# Nanobody designs against a Panagrolaimus C6 domain-containing protein

Target, a C6 domain-containing protein from Panagrolaimus (possibly one domain of it): MDAFYIIDCTSCTAGQVTFTPMTTPDTEDSVNGGIGVDGNGCSTLTAICPANPNAGLFVFMQFNGGEGGPVDEGGAEIRAVLMCVNGQWTFTQGGITRVITEVNCVIGTPP

Starting nanobody: QVQLQESGGGLVQTGGSLRLSCKASGRTSDIYFMAWSRQAPGKQREFVASIRWSGGGTYYSGSVKGRFTVSRDNAKETVYLQMNDLKPEDSAVYYCAALLYDPSDPFGPYEDYWGRGTQVTVSS

Predicted complex (target, then binder):
């Protein structure tokens, strides 16, 4: 039986990522957008920061307790598609891939 | 750290024009975008316009699109908001904001900075 280093892309489960709810006025609920399948048959998980109902402030997604993700300057909805790689949900940006275990949605807040 | 200083606010008649400026100083090379927001008395703060520091892409709220133009002057590290065809409902304190991240650390934390605001009052 041959070992494949990057082949298993269907073994990830929904519970591996915590979608953190609003905890302070400078956050909002993050949303589990559900598991899908990409064009290669690999599992995906969509993370969502909903459009901010107080749309005067930007919104940004954070991963893993503070790692920066996508941002919307006008507070519109953000979607990030996580990829299942070797049993873990990952996100790639700037040429770097990170294992994602938590999603949080943050609103820019004046001091 | 970045400091933001707004200027150019004042009193203007309906239909008039005003140009706001926001000067950035400090770590300005790490700015990802700058934005204008505004807050009228008794209302929630609302997004007005933004401009990407690299590439100059702009975004506008629906209430100001076609009337306001955001721009920047790289040499002066300054962002402008040109406000034309002003209406009483545009009266507010206008705030400048900057979002920073280090492009060499794609998952690095974002930092946001805000100015003190400048008052715009549009009279009938």
């Amino acid at each position: 039986m041959d070992a494949f280093y990057i082949i298993d892309c269907t073994s990830c489960t929904a519970g591996q990522v915590t979608f953190t709810p609003m905890t302070t006025p400078d956050t909002e609920d993050s949303v589990n957008g559900g598991i899908g399948v990409d064009g290669n048959g690999c599992s995906t998980l969509t993370a969502i920061c909903p459009a901010n109902p107080n749309a005067g402030l930007f919104v940004f997604m954070q991963f893993n307790g503070g790692e920066g993700g996508p941002v919307d300057e006008g507070g519109a909805e953000i979607r990030a598609v996580l990829m299942c790689v070797n049993g873990q949900w990952t996100f790639t940006q700037g040429g770097i891939t990170r294992v994602i275990t938590e999603v949080n949605c943050v609103i820019g807040t004046p001091p | 750290q970045v400091q933001l200083q707004e200027s150019g606010g004042g009193l203007v008649q309906t239909g008039g024009s005003l140009r706001l400026s926001c000067k950035a100083s400090g770590r300005t090379s790490d700015i990802y975008f700058m934005a204008w927001s505004r807050q009228a008395p008794g209302k929630q703060r609302e997004f007005v316009a933004s401009i990407r520091w690299s590439g100059g892409g702009t975004y506008y709220s629906g209430s100001v699109k076609g009337r306001f133009t955001v721009s920047r002057d790289n040499a002066k590290e300054t962002v402008y908001l040109q406000m034309n065809d002003l209406k009483p409902e545009d009266s507010a304190v206008y705030y400048c904001a900057a979002l920073l991240y280090d492009p060499s650390d794609p998952f690095g934390p974002y930092e946001d900075y805000w100015g003190r605001g400048t008052q715009v009052t549009v009279s009938s």

The site lies mostly on the target's strands. Phe58, Phe60 and Val71 offer hydrophobic surface beside acidic Glu73, Gly68 and Gly69 expose their backbone, and Phe63, Phe91 and Ile96 form another hydrophobic patch. The nanobody meets the site with all three CDR loops and part of its framework.

All structures here, and all gains or losses in binding, come from computation rather than experiment. Numbering runs sequentially along each chain, not by an antibody scheme. Every change is made to the nanobody, and each design is built on and compared with the running best, initially the starting sequence.

## Design 1: tryptophan in place of Tyr32, threonine in place of Ser50, leucine in place of Phe107

Tyr32 in CDR1 rests on target Val71, and Ser50 in CDR2 on target Glu73. Phe107 in CDR3 nestles among the target's Phe63, Glu67, Phe91, Gln93, Ile96 and Arg98, with a backbone hydrogen bond to Gly68. The design underperforms in silico. No reliable binding geometry emerges. Leucine may fill the ring's space poorly, but any of the changes could be responsible.

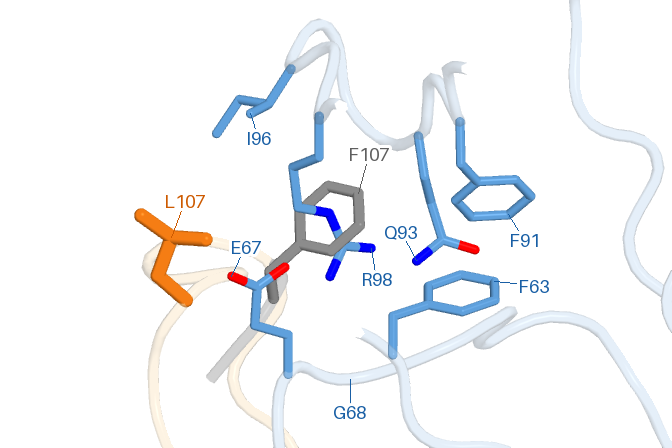
Leucine in place of Phe107 near target Phe63, Phe91 and Ile96, with the old side chain gray, the new one orange and target residues blue. Only one of the repeated predictions is pictured each time, with dashes for its possible hydrogen bonds; some don't hold up in repeat predictions, and the text doesn't count them.

## Design 2: tyrosine in place of Asp112

Asp112 in CDR3 lies against target Phe58. Predicted binding is essentially unchanged. Tyrosine also reaches the target's Phe60, Val106 and Gly108 and hydrogen-bonds to Asp26. However, framework Phe47 loses its backbone bond to target Gly56 and its contact with Glu73, which may offset the gain.

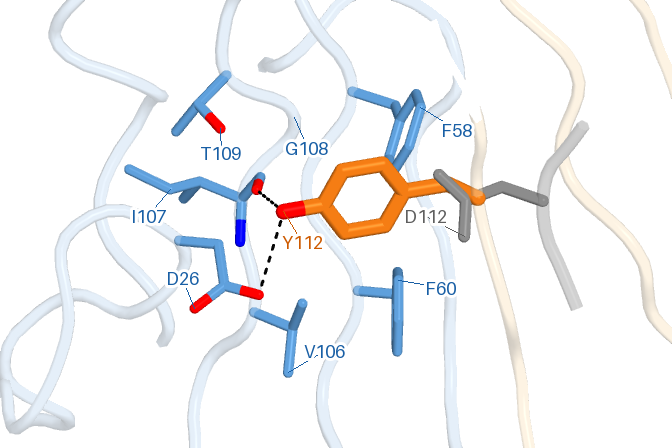
Tyrosine in place of Asp112, with target Asp26, Phe58, Phe60 and Val106.

## Design 3: lysine in place of Arg52

Arg52 in CDR2 packs against target Glu73 and forms a salt bridge with it. The variant performs comparably in silico. Lysine keeps the salt bridge without the packing, so either positive side chain appears acceptable.

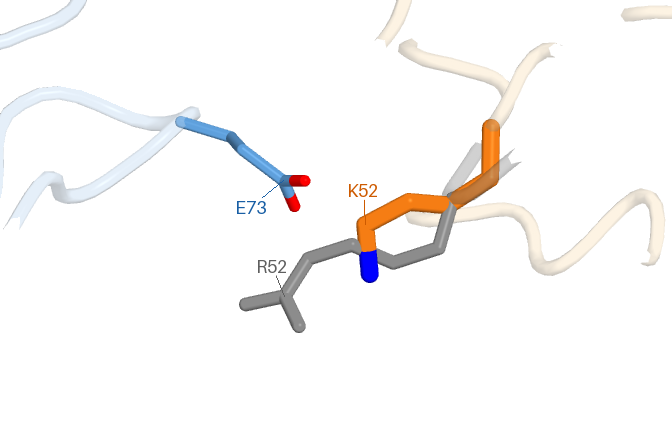
Lysine in place of Arg52, beside target Glu73.

## Design 4: serine in place of Arg52

This change removes the positive charge paired with target Glu73. Binding is predicted to stay about level. Serine makes no lasting target contact, suggesting that the salt bridge contributes little, as is common when water competes for both charges.

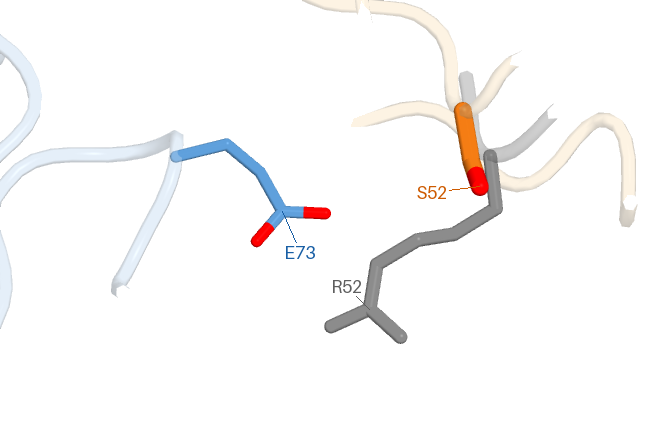
Serine in place of Arg52, with target Glu73.

## Design 5: phenylalanine in place of Tyr32, threonine in place of Pro106, isoleucine in place of Phe107

Tyr32 touches target Val71. Pro106, next to Phe107 and its hydrophobic patch, contacts the target's Gln93, Gly94 and Ile96 and hydrogen-bonds to Gln93 through its backbone. This design is expected to be a much weaker binder. Its placement on the target is uncertain. Replacing a rigid proline and an aromatic ring together may deform this part of CDR3.

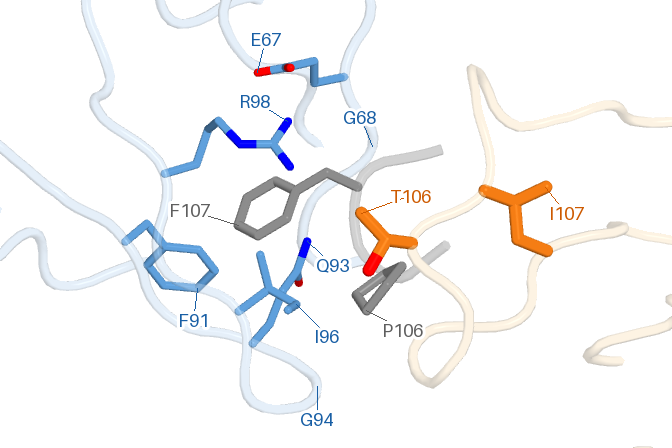
Isoleucine in place of Phe107 and threonine in place of Pro106, overlaid on the earlier pose near target Phe91, Gln93 and Ile96.

## Design 6: arginine in place of Tyr32

Here a flexible, charged side chain replaces the ring on target Val71. The change is neutral in silico. Arginine finds no steady partner, even in target Glu73, so the ring's contact seems dispensable.

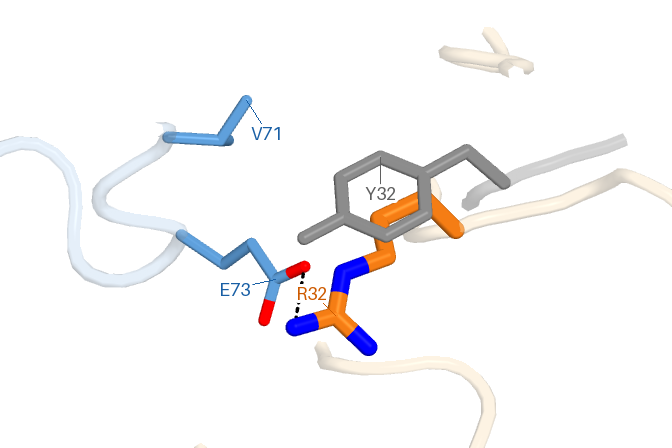
Arginine in place of Tyr32, with target Val71 and Glu73.

## Design 7: phenylalanine in place of Tyr32, alanine in place of Gly108, tyrosine in place of Asp112

Tyr32 meets target Val71, the nanobody's Gly108 in CDR3 forms a backbone hydrogen bond with target Gly68, and Asp112 touches target Phe58. The combination is predicted to bind more tightly and becomes the running best, with all three changes carried forward.

Phe32 and Ala108 preserve the old contacts, while Tyr112 spreads over the target's Phe58, Phe60 and Val106 and bonds to Asp26. Tyr112 alone made no clear difference, so the gain probably involves the other changes. Alanine, being less flexible than glycine, may steady the loop, but its effect is not isolated.

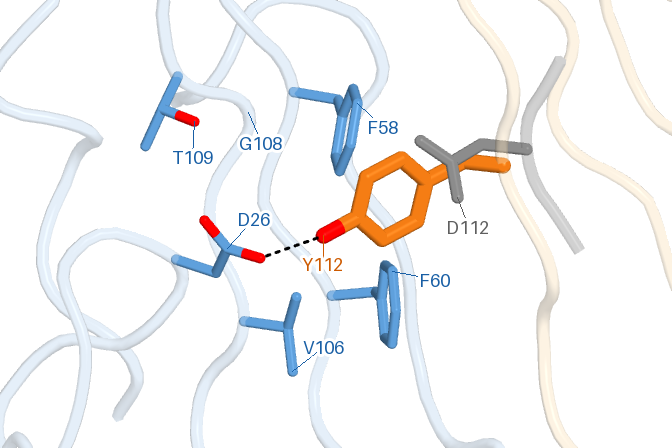
Tyrosine in place of Asp112, among target Asp26, Phe58, Phe60 and Val106.

## Design 8: serine in place of Arg52, methionine in place of Pro106, tyrosine in place of Phe107

Arg52 pairs with target Glu73, while Pro106 and Phe107 cover the region around target Gln93 and Ile96. These changes are predicted to diminish binding sharply. The complex cannot be modelled with confidence. Since Ser52 was tolerated earlier, suspicion falls on the CDR3 pair.

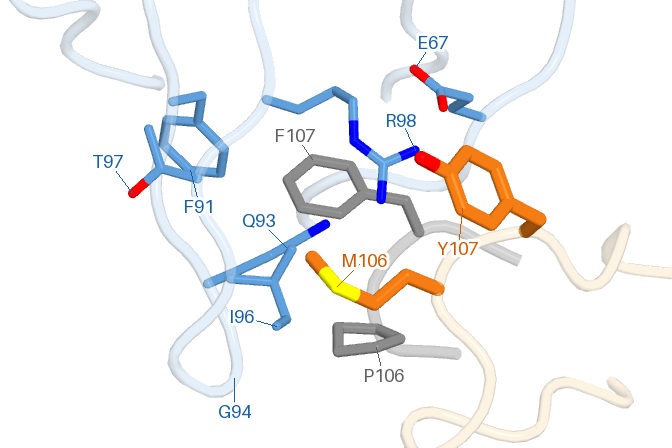
Tyrosine in place of Phe107 and methionine in place of Pro106, superimposed on the earlier pose near target Phe91, Gln93 and Ile96.

## Design 9: tyrosine in place of Phe107

This adds only a hydroxyl to the ring lying against target Phe63, Phe91 and Ile96. The design is predicted to bind more weakly. Tyrosine keeps the ring's contacts and adds hydrogen bonds to the backbone of target Phe91 and Ile96, but the nanobody's Phe47 and Leu99 lose touch with target Gly74 and Val71, respectively. Accommodating the hydroxyl may cost more than its bonds return.

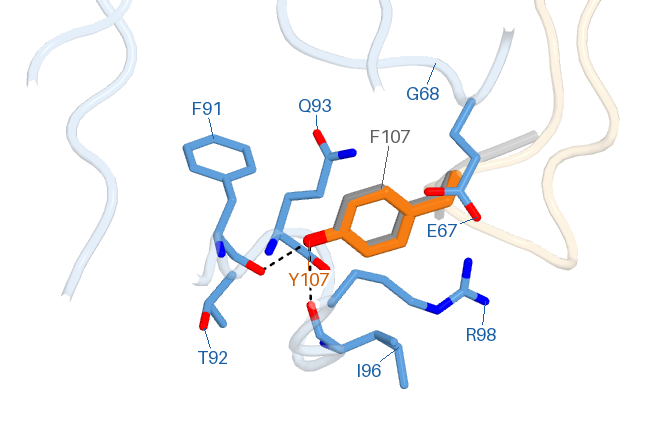
Tyrosine in place of Phe107, with target Phe91, Gln93, Ile96 and Arg98.

## Design 10: aspartate in place of Phe32, glutamate in place of Asp105, tryptophan in place of Tyr112

Phe32 sits on target Val71, and Asp105 in CDR3 grazes target Arg98. Tyr112 spans target Phe58, Phe60 and Val106 and bonds to Asp26. In silico, the variant underperforms the running best. Asp32 only brushes Val71, Glu105 has no stable partner, and Trp112 retains just Phe60. Pro106 also loses its bond to target Gln93. The cost may be spread across these losses.

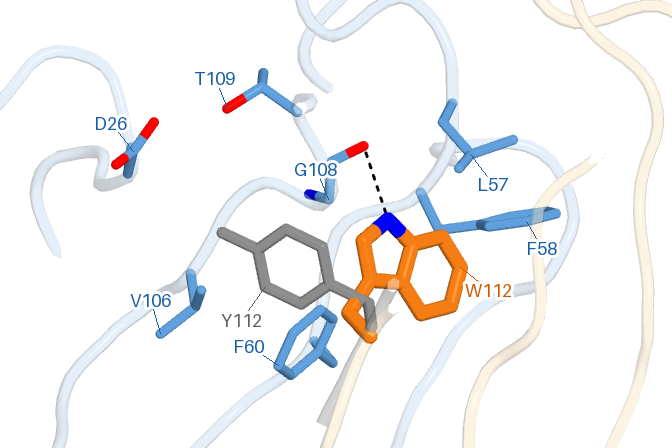
Tryptophan in place of Tyr112, with target Asp26, Phe58, Phe60 and Val106.

## Design 11: alanine in place of Arg52, leucine in place of Pro109, serine in place of Tyr112

Arg52 bridges to target Glu73, Pro109 in CDR3 skims target Gly66 and Gly68, and Tyr112 covers target Phe58 and Phe60. Much weaker binding is predicted, and the nanobody shifts on the site.

Ala52 still touches Glu73 and Leu109 reaches target Gln62, Gly66 and Glu67, but Ser112 loses contact. Ala108 gives up its bond to target Gly68, and Tyr110 stops packing against Gly68 and Gly69. Leucine may displace the loop from this strand, though it is never tested alone.

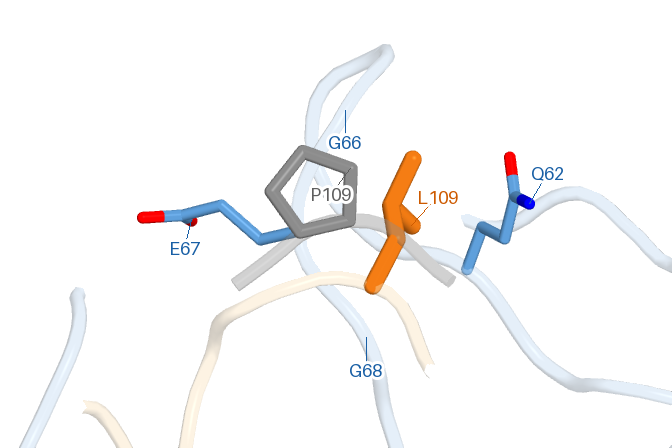
Leucine in place of Pro109, with target Gln62, Gly66, Glu67 and Gly68.

## Design 12: histidine in place of Tyr110

Tyr110 in CDR3 lies over the target's Phe60, Gly68 and Gly69 and hydrogen-bonds to the Gly69 backbone. The change leaves predicted binding much as it was. Histidine keeps that bond and the packing on Phe60 and Gly68, so a smaller polar ring seems sufficient. Tyr112 loses its bond to target Asp26 without evident cost.

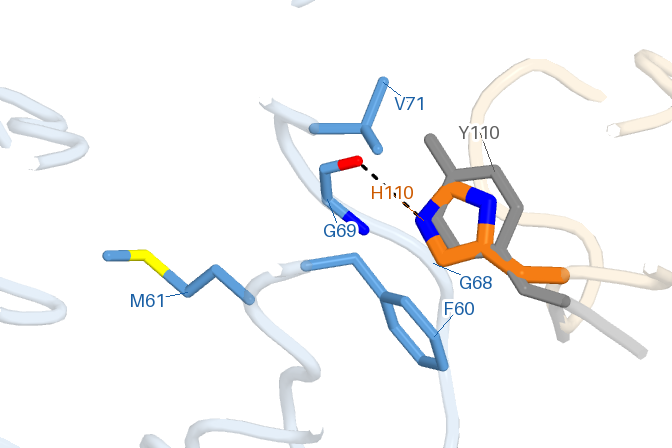
Histidine in place of Tyr110, with target Phe60, Gly68 and Gly69.

## Design 13: phenylalanine in place of Tyr59, arginine in place of Pro106, tryptophan in place of Tyr112

Tyr59 in CDR2 lightly contacts target Glu73, Pro106 sits against target Gln93, Gly94 and Ile96, and Tyr112 against target Phe58 and Phe60. The design underperforms badly in silico. It yields no dependable pose. Trp112 was compatible with a defined pose in design 10, making Arg106 the likelier cause, though Phe59 cannot be excluded.

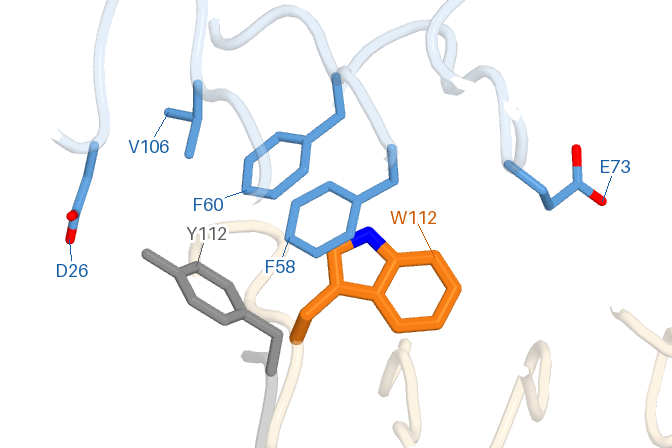
Tryptophan in place of Tyr112, laid onto the earlier pose near target Phe58, Phe60 and Val106.

## Design 14: threonine in place of Tyr112

A short, branched side chain replaces the ring that reaches target Asp26, Phe58, Phe60 and Val106. A weaker binder is expected. Threonine touches only Phe60, and the nanobody's Phe47 loses contact with target Gly56. Reduced coverage may explain this, but size cannot be the whole story, since aspartate matched tyrosine in the starting background.

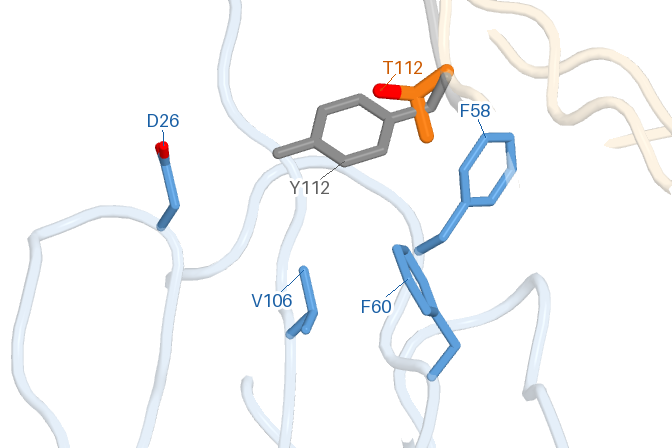
Threonine in place of Tyr112, with target Asp26, Phe58, Phe60 and Val106.

## Design 15: isoleucine in place of Phe32, phenylalanine in place of Asp105, leucine in place of Pro106

Phe32 contacts target Val71, Asp105 lies at the edge of target Arg98, and Pro106 bonds to target Gln93. The design is predicted to bind far more weakly, in a different pose. Ile32 and Phe105 make no persistent contact, and Leu106 moves to target Glu67 and Arg98. Proline may be needed to shape the loop, although other changes again accompany its loss.

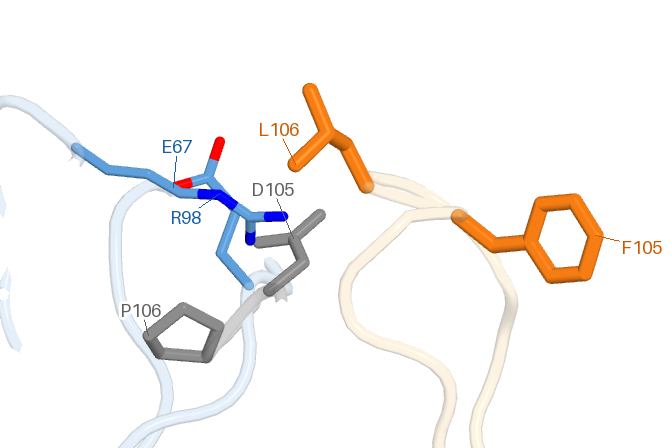
Leucine in place of Pro106 and phenylalanine in place of Asp105, with the old binder laid onto the new pose near target Glu67 and Arg98.

## Design 16: threonine in place of Gly57

Gly57 ends a run of glycines in CDR2 and has no steady target contact. The change is predicted to boost binding substantially, and it is carried forward in the new running best.

The contacts do not explain the gain. Thr57 also stays clear of the target, Phe47 loses its packing on target Gly56, and Tyr112 lets go of target Asp26 and Val106. One possibility is that threonine restricts a flexible loop, lowering the cost of adopting the bound shape.

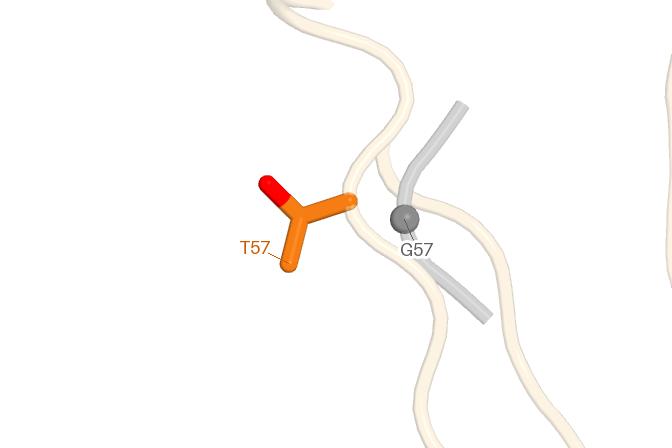
Threonine in place of Gly57, with no target residue close enough to be drawn.

## Design 17: serine in place of Asp30, tyrosine in place of Phe32, glycine in place of Ala108

Asp30 in CDR1 has no regular partner, Phe32 rests on target Val71, and Ala108 bonds to the backbone of target Gly68. The result is expected to be a far weaker binder.

The changed positions keep the same contacts, but the nanobody's Phe47 and Ser50 slip off target Glu73, and its Gln44 stops packing on target Asn54. Two changes reverse those of design 7, which fits a benefit from Ala108 or Phe32, though Ser30 could also contribute.

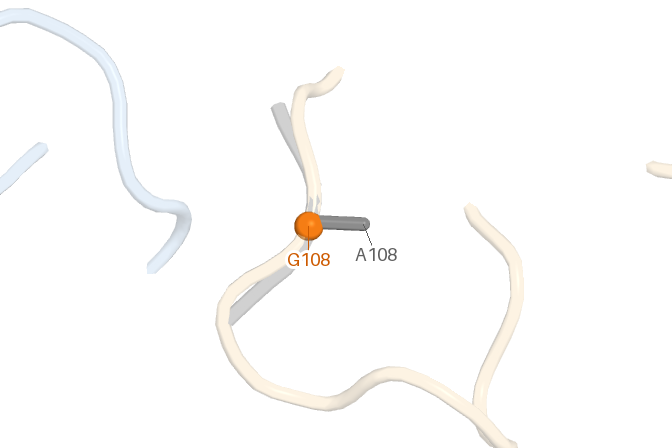
Glycine in place of Ala108, with no target residue near enough to show.

## Design 18: isoleucine in place of Tyr110

Tyr110 lies across target Phe60 and Gly68 and bonds to the Gly69 backbone. This change is predicted to diminish binding. Isoleucine still meets Phe60 and Gly68 but cannot form the bond, and the nanobody's Phe47 leaves target Glu73 and Gly74. Given that histidine was tolerated, the position seems to favor a flat ring that can donate a hydrogen bond.

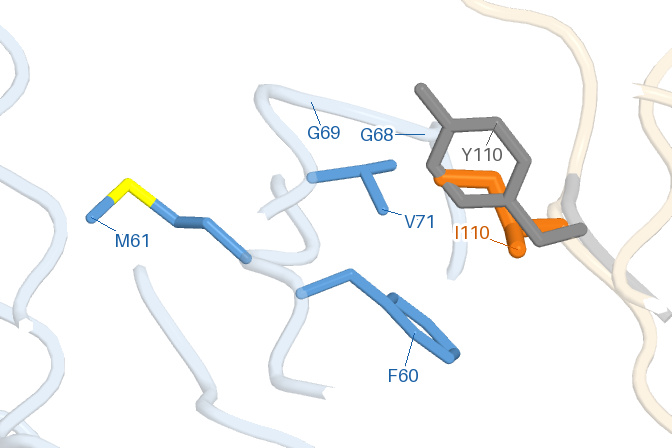
Isoleucine in place of Tyr110, with target Phe60, Gly68 and Gly69.

## Design 19: serine in place of Phe107

A small polar side chain replaces the ring set among target Phe63, Phe91 and Ile96. The design is predicted to bind more weakly. Serine only grazes target Glu67, and Pro106 detaches from target Gln93. The nanobody's Tyr101 moves onto target Phe60 and Gly68, perhaps compensating in part. Taken with the tyrosine result, this suggests that the patch prefers a large, wholly nonpolar side chain.

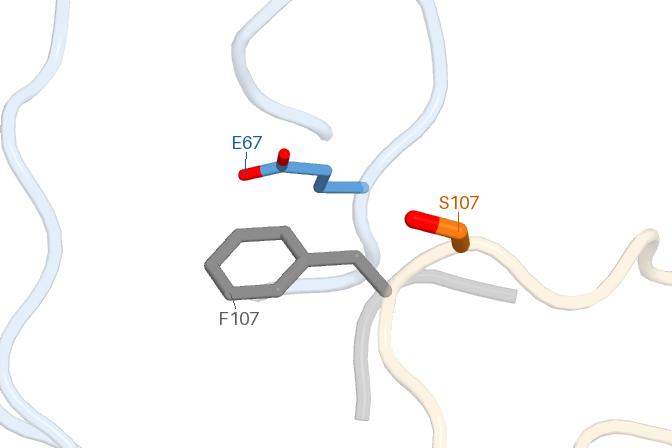
Serine in place of Phe107 near target Glu67, with the old binder laid onto the new pose.

## The final design and what the target wants

Design 16 is the best overall: QVQLQESGGGLVQTGGSLRLSCKASGRTSDIFFMAWSRQAPGKQREFVASIRWSGGTTYYSGSVKGRFTVSRDNAKETVYLQMNDLKPEDSAVYYCAALLYDPSDPFAPYEYYWGRGTQVTVSS

It carries Phe32, Thr57, Ala108 and Tyr112, has a confidently modelled interface, and far outperforms the starting nanobody in silico.

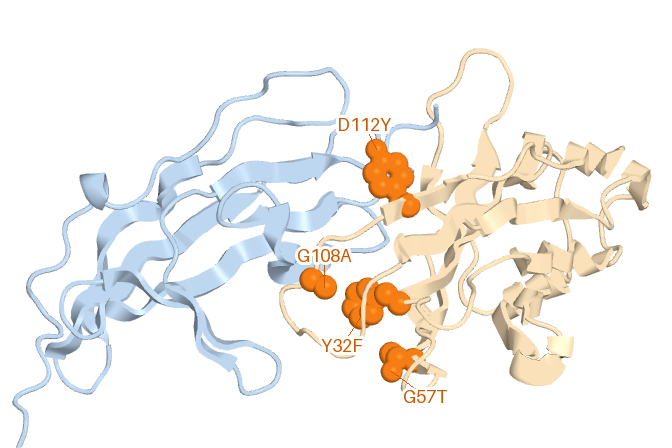
The final complex, with the target pale blue, the nanobody pale orange and the side chains that differ from the start as orange spheres.

The predictions favor an interface centered on CDR3. Position 107 suits phenylalanine, set against the target's Phe63, Phe91 and Ile96. Position 110 suits tyrosine or histidine, which can cover target Phe60 and bond to the Gly69 backbone. At 112, tyrosine over target Phe58 and Phe60 is preferred to threonine, while its bond to Asp26 appears optional. The nanobody's Phe33, Leu99 and Trp114 also pack around target Phe58, but their importance is untested.

The predictions also favor threonine over glycine at 57, and alanine at 108 together with Phe32 and Tyr112, possibly because firmer loops help. The salt bridge from Arg52 and the ring at 32 each look dispensable when changed alone.

What they disfavor is a polar or small side chain at 107, a purely aliphatic one at 110, and disturbance of the CDR3 prolines. Every design lacking Pro106 or Pro109 fares far worse in silico, although always with other changes present. Extra contacts are no guide by themselves: Tyr107 adds hydrogen bonds and lowers predicted binding, whereas Thr57 adds no contact and raises it.